Substitutions in a minibinder against a uracil-DNA glycosylase-like protein

The target is a uracil-DNA glycosylase-like domain-containing protein from Bacteria candidate phyla.

Target sequence: MPKFTASHQSFSSEIASTPPYHGVAFLGLSYKEDKKGKILTAFDETTSSGKLIHSLLQSSTKEIALLNLVRAVPKDANGKLRYPSSREKEEGREILKEEIKNYAPQLIFLCGKEVADCILKQPKVVKIDDGLYSYGATKLLPIEHPSYIAVYRQKYKHEYINKILTLMRKYAD

Starting binder sequence: SEEELVKNLSLEEIEKVLVGAIFYFFGDRDEYRDPFIKGLEKAKDADSMRALFAEFIKVAKGYLGEEQMEKLRKMTKELAESQ

Structure prediction before any mutation:
């Protein structure tokens, strides 16, 4: 069974920390709540994206962390869920940079274009090939968000999972 | 104005713009995303797809701030021009 080192998070966004992770991480956008106000983990098993990711994890023995870029549930003045601001995404990016420095993960999947846009437009990110980047020794791989596959492209689910497992074998121990 | 960006696009071109925007901004937000996924399945011509895009813009204005609405407009324009 795959190991999980960071599938749950503290939601204090300015001071939140994650347990160390050294292998593979999947990076989503931001946290959300269920209908009762409980904060769901990154790629929570109750979500369409979470169900897909967790099925993938059953097929891997690698250490895998599940994270979000924005370490909070973004809410408007009325307490309603909103899209995270550019500032919130940038703050999360700085937290991630410190985690990369401290934990030296081998590979981070950037789930969805909005996450990839934020992470890849940094001067120290080097493009190695189409769809393959590095930040120091860490590989950065933009991928389609699992919800896009699970919800809109269901017939490509096995192909998507196999592609990700292949990339994990190639770029992580 | 957002509706102007897609007024001359084909069904397939509008669908590409709309799918991209839905998953960029609504992604894992089931209650925002799912009505538009259902709408995409039902829209059979450019007029119905433009109507769906207009409804998407209306909902997006309530969810996104002005910064992200401007990004949506820019993405839409770039996709429309690449067609």
């Amino acid at each position: 069974m795959p190991k999980f080192t960071a599938s749950h998070q503290s939601f204090s966004s300015e001071i939140a920390s994650t347990p160390p992770y050294h292998g593979v991480a999947f990076l989503g956008l931001s946290y959300k709540e269920d209908k009762k106000g409980k904060i769901l983990t990154a790629f929570d098993e109750t979500t369409s994206s979470g169900k897909l990711i967790h099925s993938l994890l059953q097929s891997s023995t690698k250490e895998i962390a599940l994270l979000n870029l924005v370490r909070a549930v973004p809410k408007d003045a009325n307490g309603k869920l909103r899209y995270p601001s550019s500032r919130e995404k940038e703050e999360g990016r700085e937290i991630l940079k410190e985690e990369i420095k401290n934990y030296a993960p081998q590979l981070i999947f950037l789930c969805g274009k909005e996450v990839a846009d934020c992470i890849l437009k940094q001067p120290k990110v080097v493009k190695i090939d189409d769809g393959l980047y590095s930040y120091g020794a860490t590989k950065l791989l933009p991928i389609e968000h699992p919800s896009y596959i699970a919800v809109y492209r269901q017939k490509y689910k096995h192909e998507y999972i196999n592609k990700i497992l292949t990339l994990m074998r190639k770029y992580a121990d | 104005s957002e509706e102007e960006l897609v007024k001359n696009l084909s069904l397939e071109e509008i669908e590409k713009v709309l799918v991209g925007a839905i998953f960029y901004f609504f992604g894992d937000r089931d209650e925002y995303r799912d009505p538009f996924i259902k709408g995409l399945e039902k829209a059979k011509d450019a007029d119905s797809m433009r109507a769906l895009f207009a409804e998407f813009i209306k909902v997006a204005k309530g969810y996104l701030g002005e910064e992200q609405m401007e990004k949506l407009r820019k993405m839409t324009k770039e996709l429309a021009e690449s067609q």

Every structure and outcome here reflects how a prediction model sees the interface, and none is a laboratory measurement.

What happens when the starting binder takes p.Gln68Leu in helix 5?

Prediction: The substitution is predicted to destabilize the complex, so the starting design remains the incumbent, the best design so far. The binder's Gln68 rests against target Tyr83, whereas leucine finds no lasting partner. Losing that packing probably costs more than is returned by a new hydrogen bond between binder Tyr24 and target Glu114.

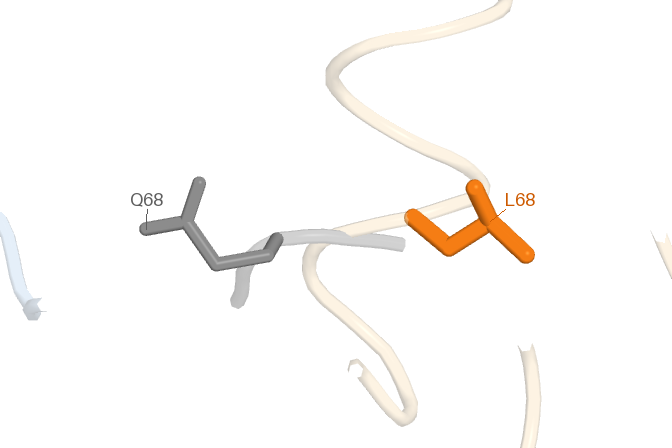
The p.Gln68Leu site, with the old binder overlaid on the new pose, shows the old side chain in gray and the new in orange, with no target residue (otherwise blue) near enough to draw. Each close-up shows one of several predicted models, with close polar atoms joined by dashes; a bond that most other predictions lack is treated as absent in the text.

What does p.Lys71Ser, also in helix 5, do?

Prediction: Predicted binding is essentially unchanged, and the incumbent stays. The lysine only grazes target Asp117, and the shorter serine makes no consistent contact, so there seems to be little to lose in this pose.

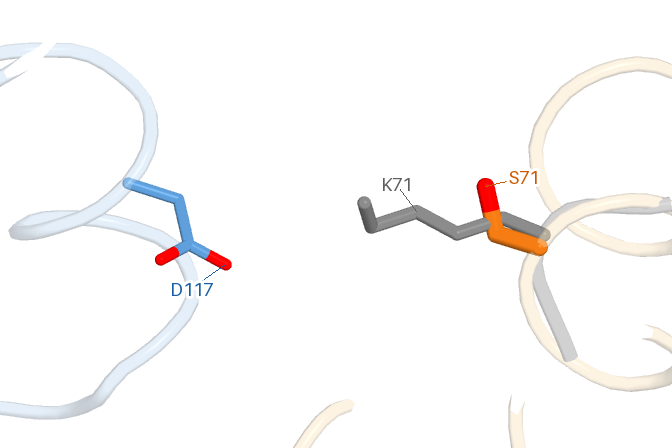
The p.Lys71Ser site is shown with target Asp117.

How does p.Phe23Asn in helix 2 fare?

Prediction: It is a predicted loss and is dropped. The phenylalanine ring lies against target Ser147, Tyr148, Val151 and Tyr152, while asparagine keeps only Tyr148. The hydrogen bond from binder Asp28 to target Ser49 also disappears. A small polar amide is probably a poor cover for this largely aromatic and nonpolar patch.

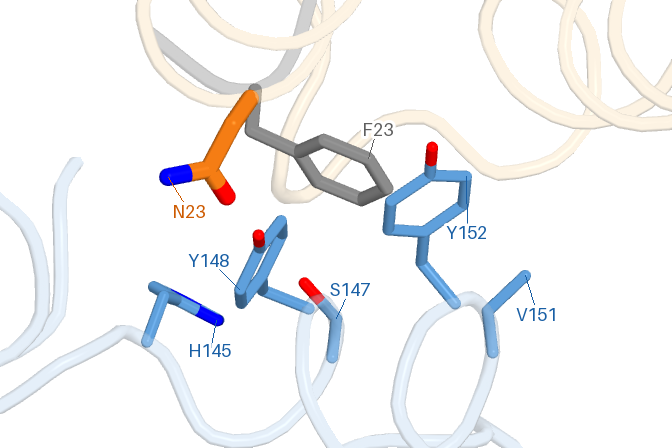
Target His145, Ser147, Tyr148, Val151 and Tyr152 are drawn around p.Phe23Asn.

What is the effect of p.Glu67Ser in helix 5?

Prediction: The variant is predicted to be on a par with the incumbent and is not kept. Glutamate hydrogen-bonds to target Ser86, which the shorter serine scarcely reaches. Binder Tyr24 meanwhile gains a hydrogen bond to target Glu114, so the lost bond may be either minor or compensated.

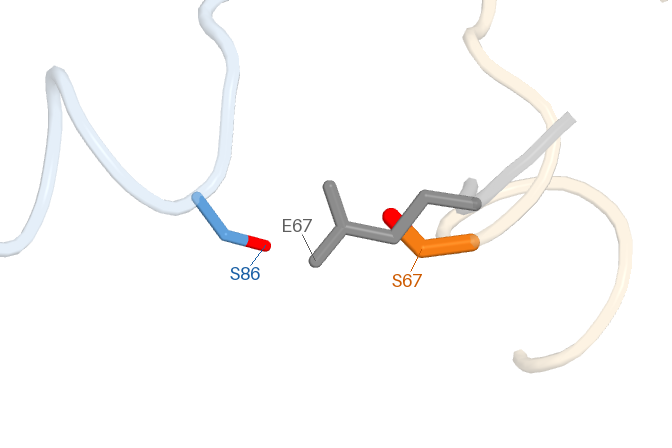
The p.Glu67Ser site appears beside target Ser86.

What follows from p.Val19Ile in helix 2?

Prediction: The modelled complex is about as stable as before, and valine stays. Both branched, nonpolar side chains lean on target Tyr152. The extra carbon finds no new partner, and binder Glu15 loses its hydrogen bond to that tyrosine without an evident net cost.

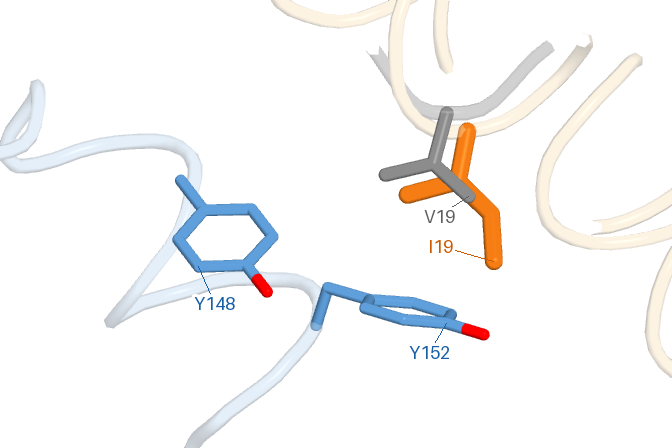
Target Tyr148 and Tyr152 are shown with p.Val19Ile.

How does p.Leu40Val in helix 3 compare with the incumbent?

Prediction: It is predicted to improve binding and becomes the new incumbent. Leucine and valine both merely brush target Tyr152, so direct contact does not explain the result. Elsewhere, binder Ile37 settles against Tyr152, and binder Asp28 trades its hydrogen bond with target Ser49 for one to the backbone of target Leu29, while binder Phe23 loses its packing with target Val151. The smaller side chain may let the helices seat themselves a little differently.

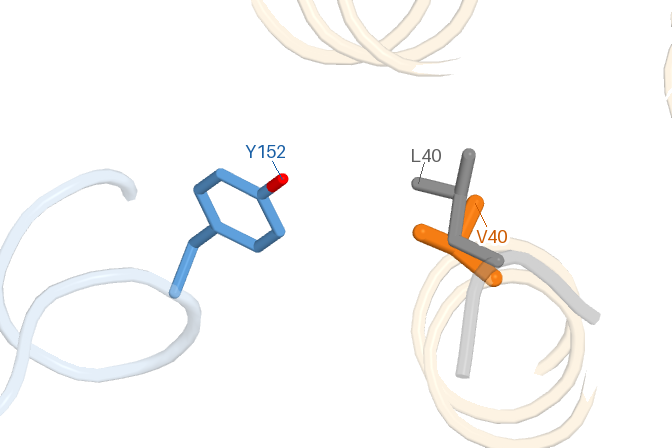
The p.Leu40Val site is drawn with target Tyr152.

With Val40 in the binder, what does p.Glu41Phe in helix 3 do?

Prediction: This substitution is predicted to stabilize the complex and is carried forward with p.Leu40Val. Glutamate makes only glancing contact with target Val151, whereas phenylalanine sits against target Tyr152. An aromatic ring plausibly suits this surface better than a carboxylate, which is costly to remove from water.

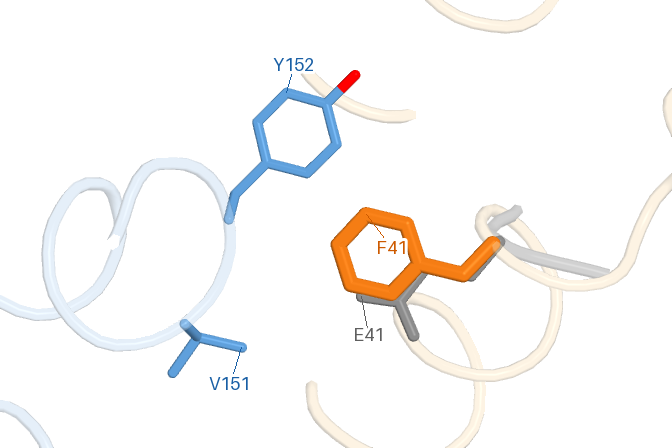
Target Val151 and Tyr152 appear next to p.Glu41Phe.

What comes of p.Tyr24His in helix 2?

Prediction: Histidine is predicted to impair binding, so tyrosine is retained. Both rings lie against target Lys113 and Glu114, but tyrosine hydrogen-bonds to target Asp117, while the shorter histidine bonds to Glu114. That new bond seems an inadequate replacement for the reach and surface of tyrosine, even though binder Phe23 regains its contact with target Val151.

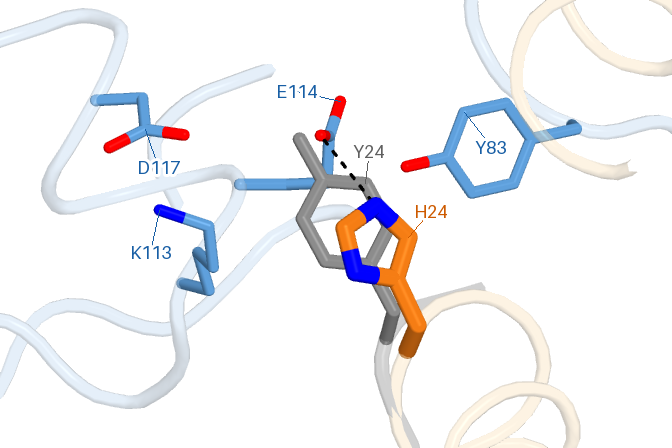
The p.Tyr24His site is shown among target Tyr83, Lys113, Glu114 and Asp117.

What happens when p.Arg33Phe, p.Val40Lys and p.Phe41Trp enter helix 3 together?

Prediction: The result is a large predicted loss, and the incumbent stands. At binder position 33, arginine skims target Ser48, Ser147 and Val151, and phenylalanine skims only Ser147 and Val151. Lysine at position 40 gives up valine's faint contact with target Tyr152, while tryptophan at 41 still lies against that ring. Binder Ile37 loses its packing with Tyr152, although binder Phe23 recovers target Val151. A charge at a formerly nonpolar position, or the bulkier rings, could unsettle the helix, but no single substitution can be blamed.

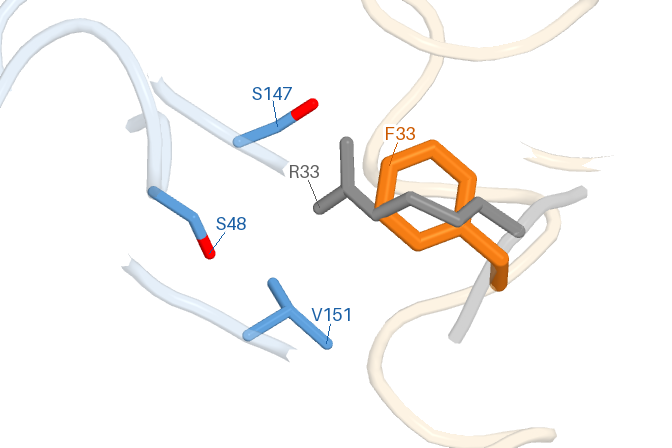
The p.Arg33Phe substitution is drawn with target Ser48, Ser147 and Val151.

How does the complex respond to p.Phe23Tyr in helix 2?

Prediction: The added hydroxyl is predicted to destabilize the complex, and the variant is set aside. Tyrosine preserves the ring's contacts with target Ser147, Tyr148 and Tyr152 and adds a hydrogen bond to the Ser147 backbone, so the contacts do not account for the loss. One possibility is that stripping water from the hydroxyl costs more than the bond repays, which would fit the poor showing of polar asparagine here.

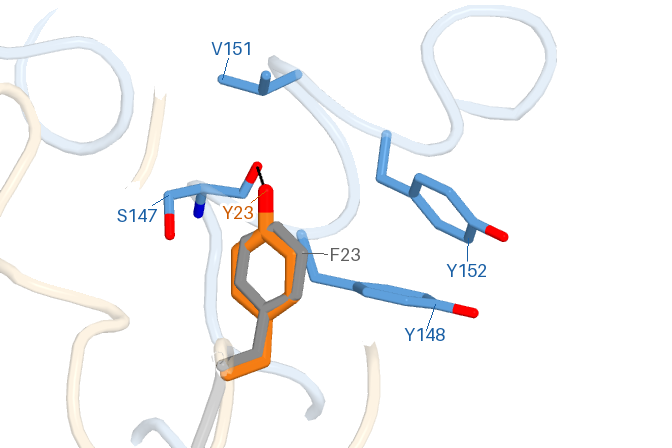
Target Ser147, Tyr148, Val151 and Tyr152 are shown around p.Phe23Tyr.

What does p.Arg29Val do in the loop between helices 2 and 3?

Prediction: It is predicted to be neutral, and arginine stays. Arginine hydrogen-bonds to target Ser30 and to the backbone of Ser30 and Tyr31, and rests against target Leu81. Valine keeps only the Leu81 contact, while binder Arg33 settles onto target Ser147. The arginine's hydrogen bonds therefore appear dispensable, perhaps because water can replace them.

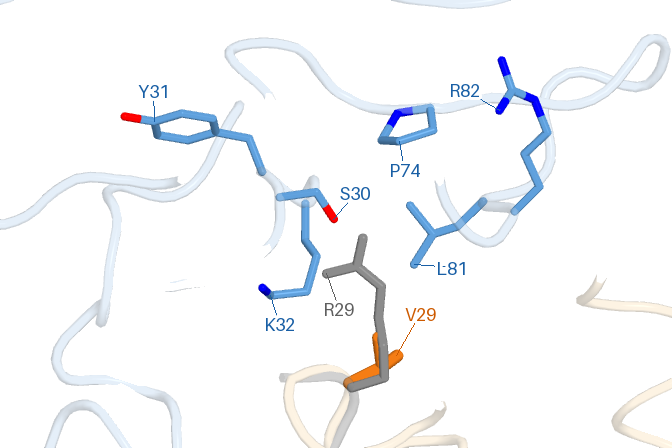
The p.Arg29Val site is shown with target Ser30, Tyr31, Lys32, Pro74, Leu81 and Arg82.

How does p.Tyr24Arg in helix 2 turn out?

Prediction: Neither gain nor loss is predicted, so the incumbent is unchanged. Arginine maintains the packing with target Lys113 and Glu114 and exchanges the hydrogen bond to target Asp117 for a salt bridge with Glu114. Binder Phe25 also comes to rest against Glu114. These gains may offset both the lost bond and the nearby positive charge of Lys113, allowing the long arginine to compensate where histidine does not.

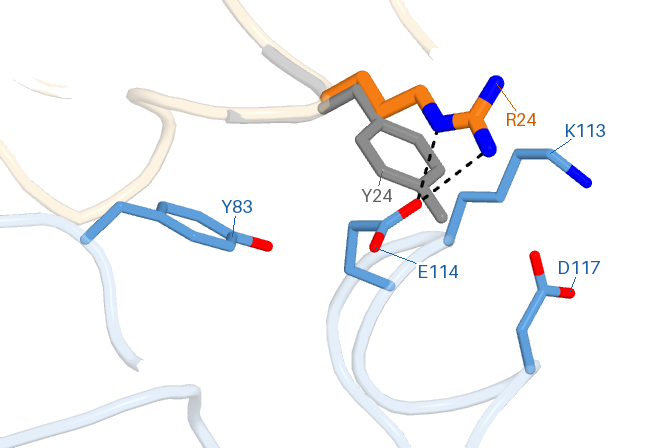
Target Tyr83, Lys113, Glu114 and Asp117 are drawn near p.Tyr24Arg.

What is the combined effect of p.Ala21Leu in helix 2, p.Arg33Leu in helix 3 and p.Lys74Arg in helix 5?

Prediction: Together they give a predicted gain, and all three pass into the new incumbent. Binder positions 21 and 74 have no persistent contact with the target before or after. At position 33, arginine's light contacts with target Ser48, Ser147 and Val151 shrink to leucine's light contact with Ser147. Binder Asp30 now nestles against Ser48, while binder Asp28 loses its packing with target His145 and binder Arg29 loses its bond to the backbone of target Tyr31. Better internal packing or a shifted loop could be responsible, but the benefit cannot be assigned to any one substitution.

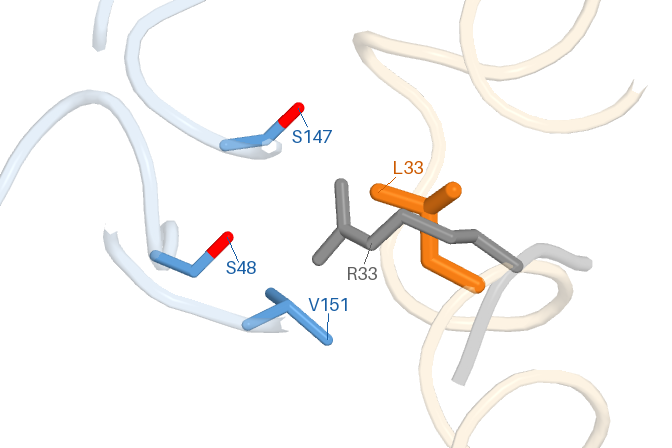
The p.Arg33Leu substitution appears with target Ser48, Ser147 and Val151.

What results from p.Asp34Met in helix 3?

Prediction: Computed binding holds level, and the substitution is not adopted. Aspartate hardly reaches target Val151, whereas methionine fits against it, and binder Leu33 now does too. The nonpolar pairing is chemically reasonable, but covering more of Val151 seems to add little.

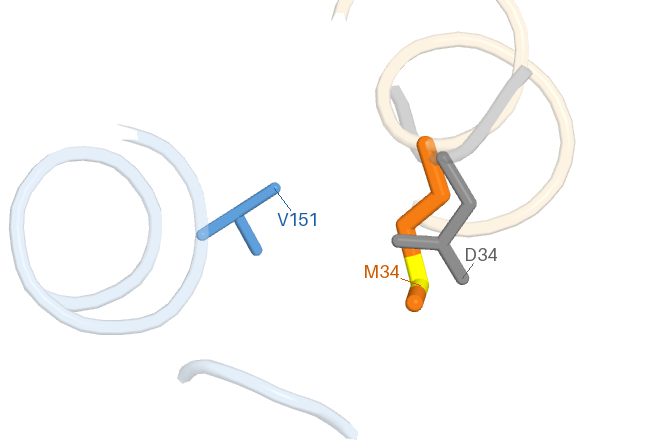
Target Val151 is drawn beside p.Asp34Met.

How does p.Gln68Ile in helix 5 fare?

Prediction: The variant is predicted to match the incumbent, so glutamine remains. In the incumbent, it both lies against target Tyr83 and hydrogen-bonds to target Ser86. Isoleucine gives up the bond but preserves the packing. Leucine loses that packing and fares worse, which suggests that Tyr83 is the more important partner, although the two variants come from different incumbents.

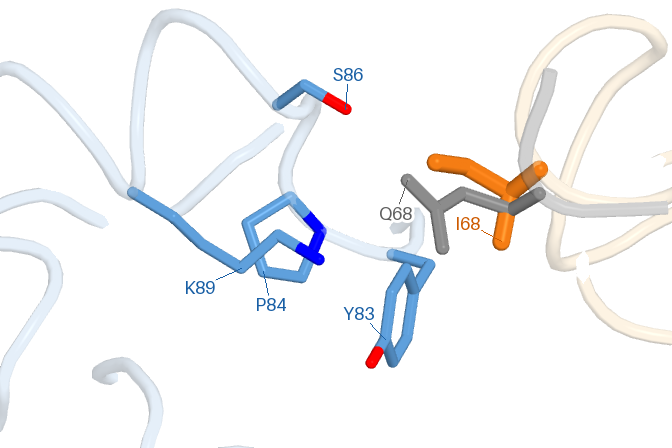
The p.Gln68Ile site is shown with target Tyr83, Pro84, Ser86 and Lys89.

What does the charge reversal p.Lys71Glu in helix 5 do?

Prediction: It leaves predicted stability about the same and is not carried forward. In the incumbent, the lysine forms a salt bridge with target Glu114 but also lies near the positive target Lys89. Glutamate engages neither, and binder Gln68 loses its hydrogen bond to target Ser86. Removing attraction and repulsion together may roughly cancel out.

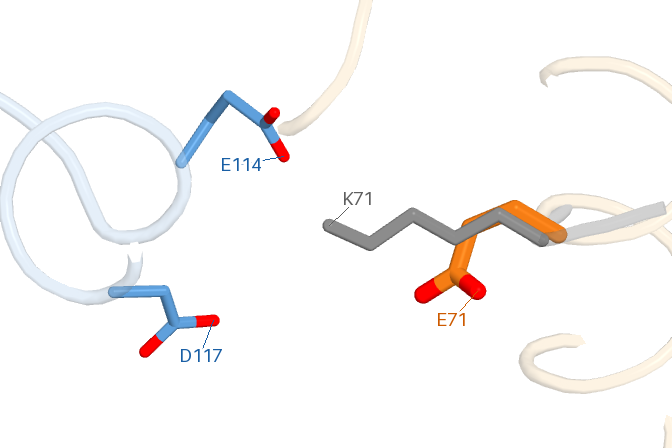
Target Glu114 and Asp117 are shown near p.Lys71Glu.

The best design overall carries p.Ala21Leu, p.Arg33Leu, p.Leu40Val, p.Glu41Phe and p.Lys74Arg. It represents a large predicted gain over the start, and its interface is modelled with confidence.

Final binder sequence: SEEELVKNLSLEEIEKVLVGLIFYFFGDRDEYLDPFIKGVFKAKDADSMRALFAEFIKVAKGYLGEEQMEKLRRMTKELAESQ

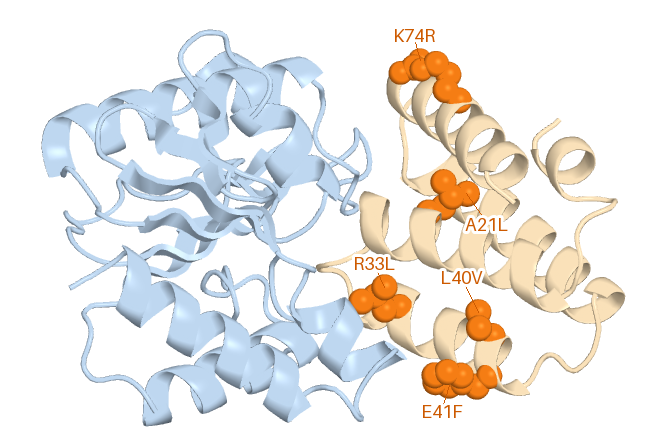
The whole final complex is shown with the target in pale blue, the binder in pale orange and the side chains that differ from the start as orange spheres.

What does this target want from a binder?

The predictions favor nonpolar cover for the target patch formed by Ser147, Tyr148, Val151 and Tyr152. The binder supplies it with phenylalanines at 23 and 41 and branched side chains at 19 and 37, with valine preferred to leucine at 40. A second cluster, binder Phe25, Tyr63, Leu64 and Gln68, gathers around target Tyr83, and position 68 appears to need a side chain that stays against that ring. Binder position 24, facing target Lys113, Glu114 and Asp117, does best with a long hydrogen-bond donor, either tyrosine or arginine. Binder Asp30 adds packing and hydrogen bonds at target Ser48, while binder Leu21, Leu33 and Arg74 are supported only as a set.

The predictions argue against asparagine or tyrosine at binder position 23, histidine at 24, leucine at 68, and the combination of Phe33, Lys40 and Trp41. Polar contacts from binder positions 29, 67 and 71 can each be given up at little predicted cost, so the packing around target Tyr152 and Tyr83 looks like the feature to preserve first.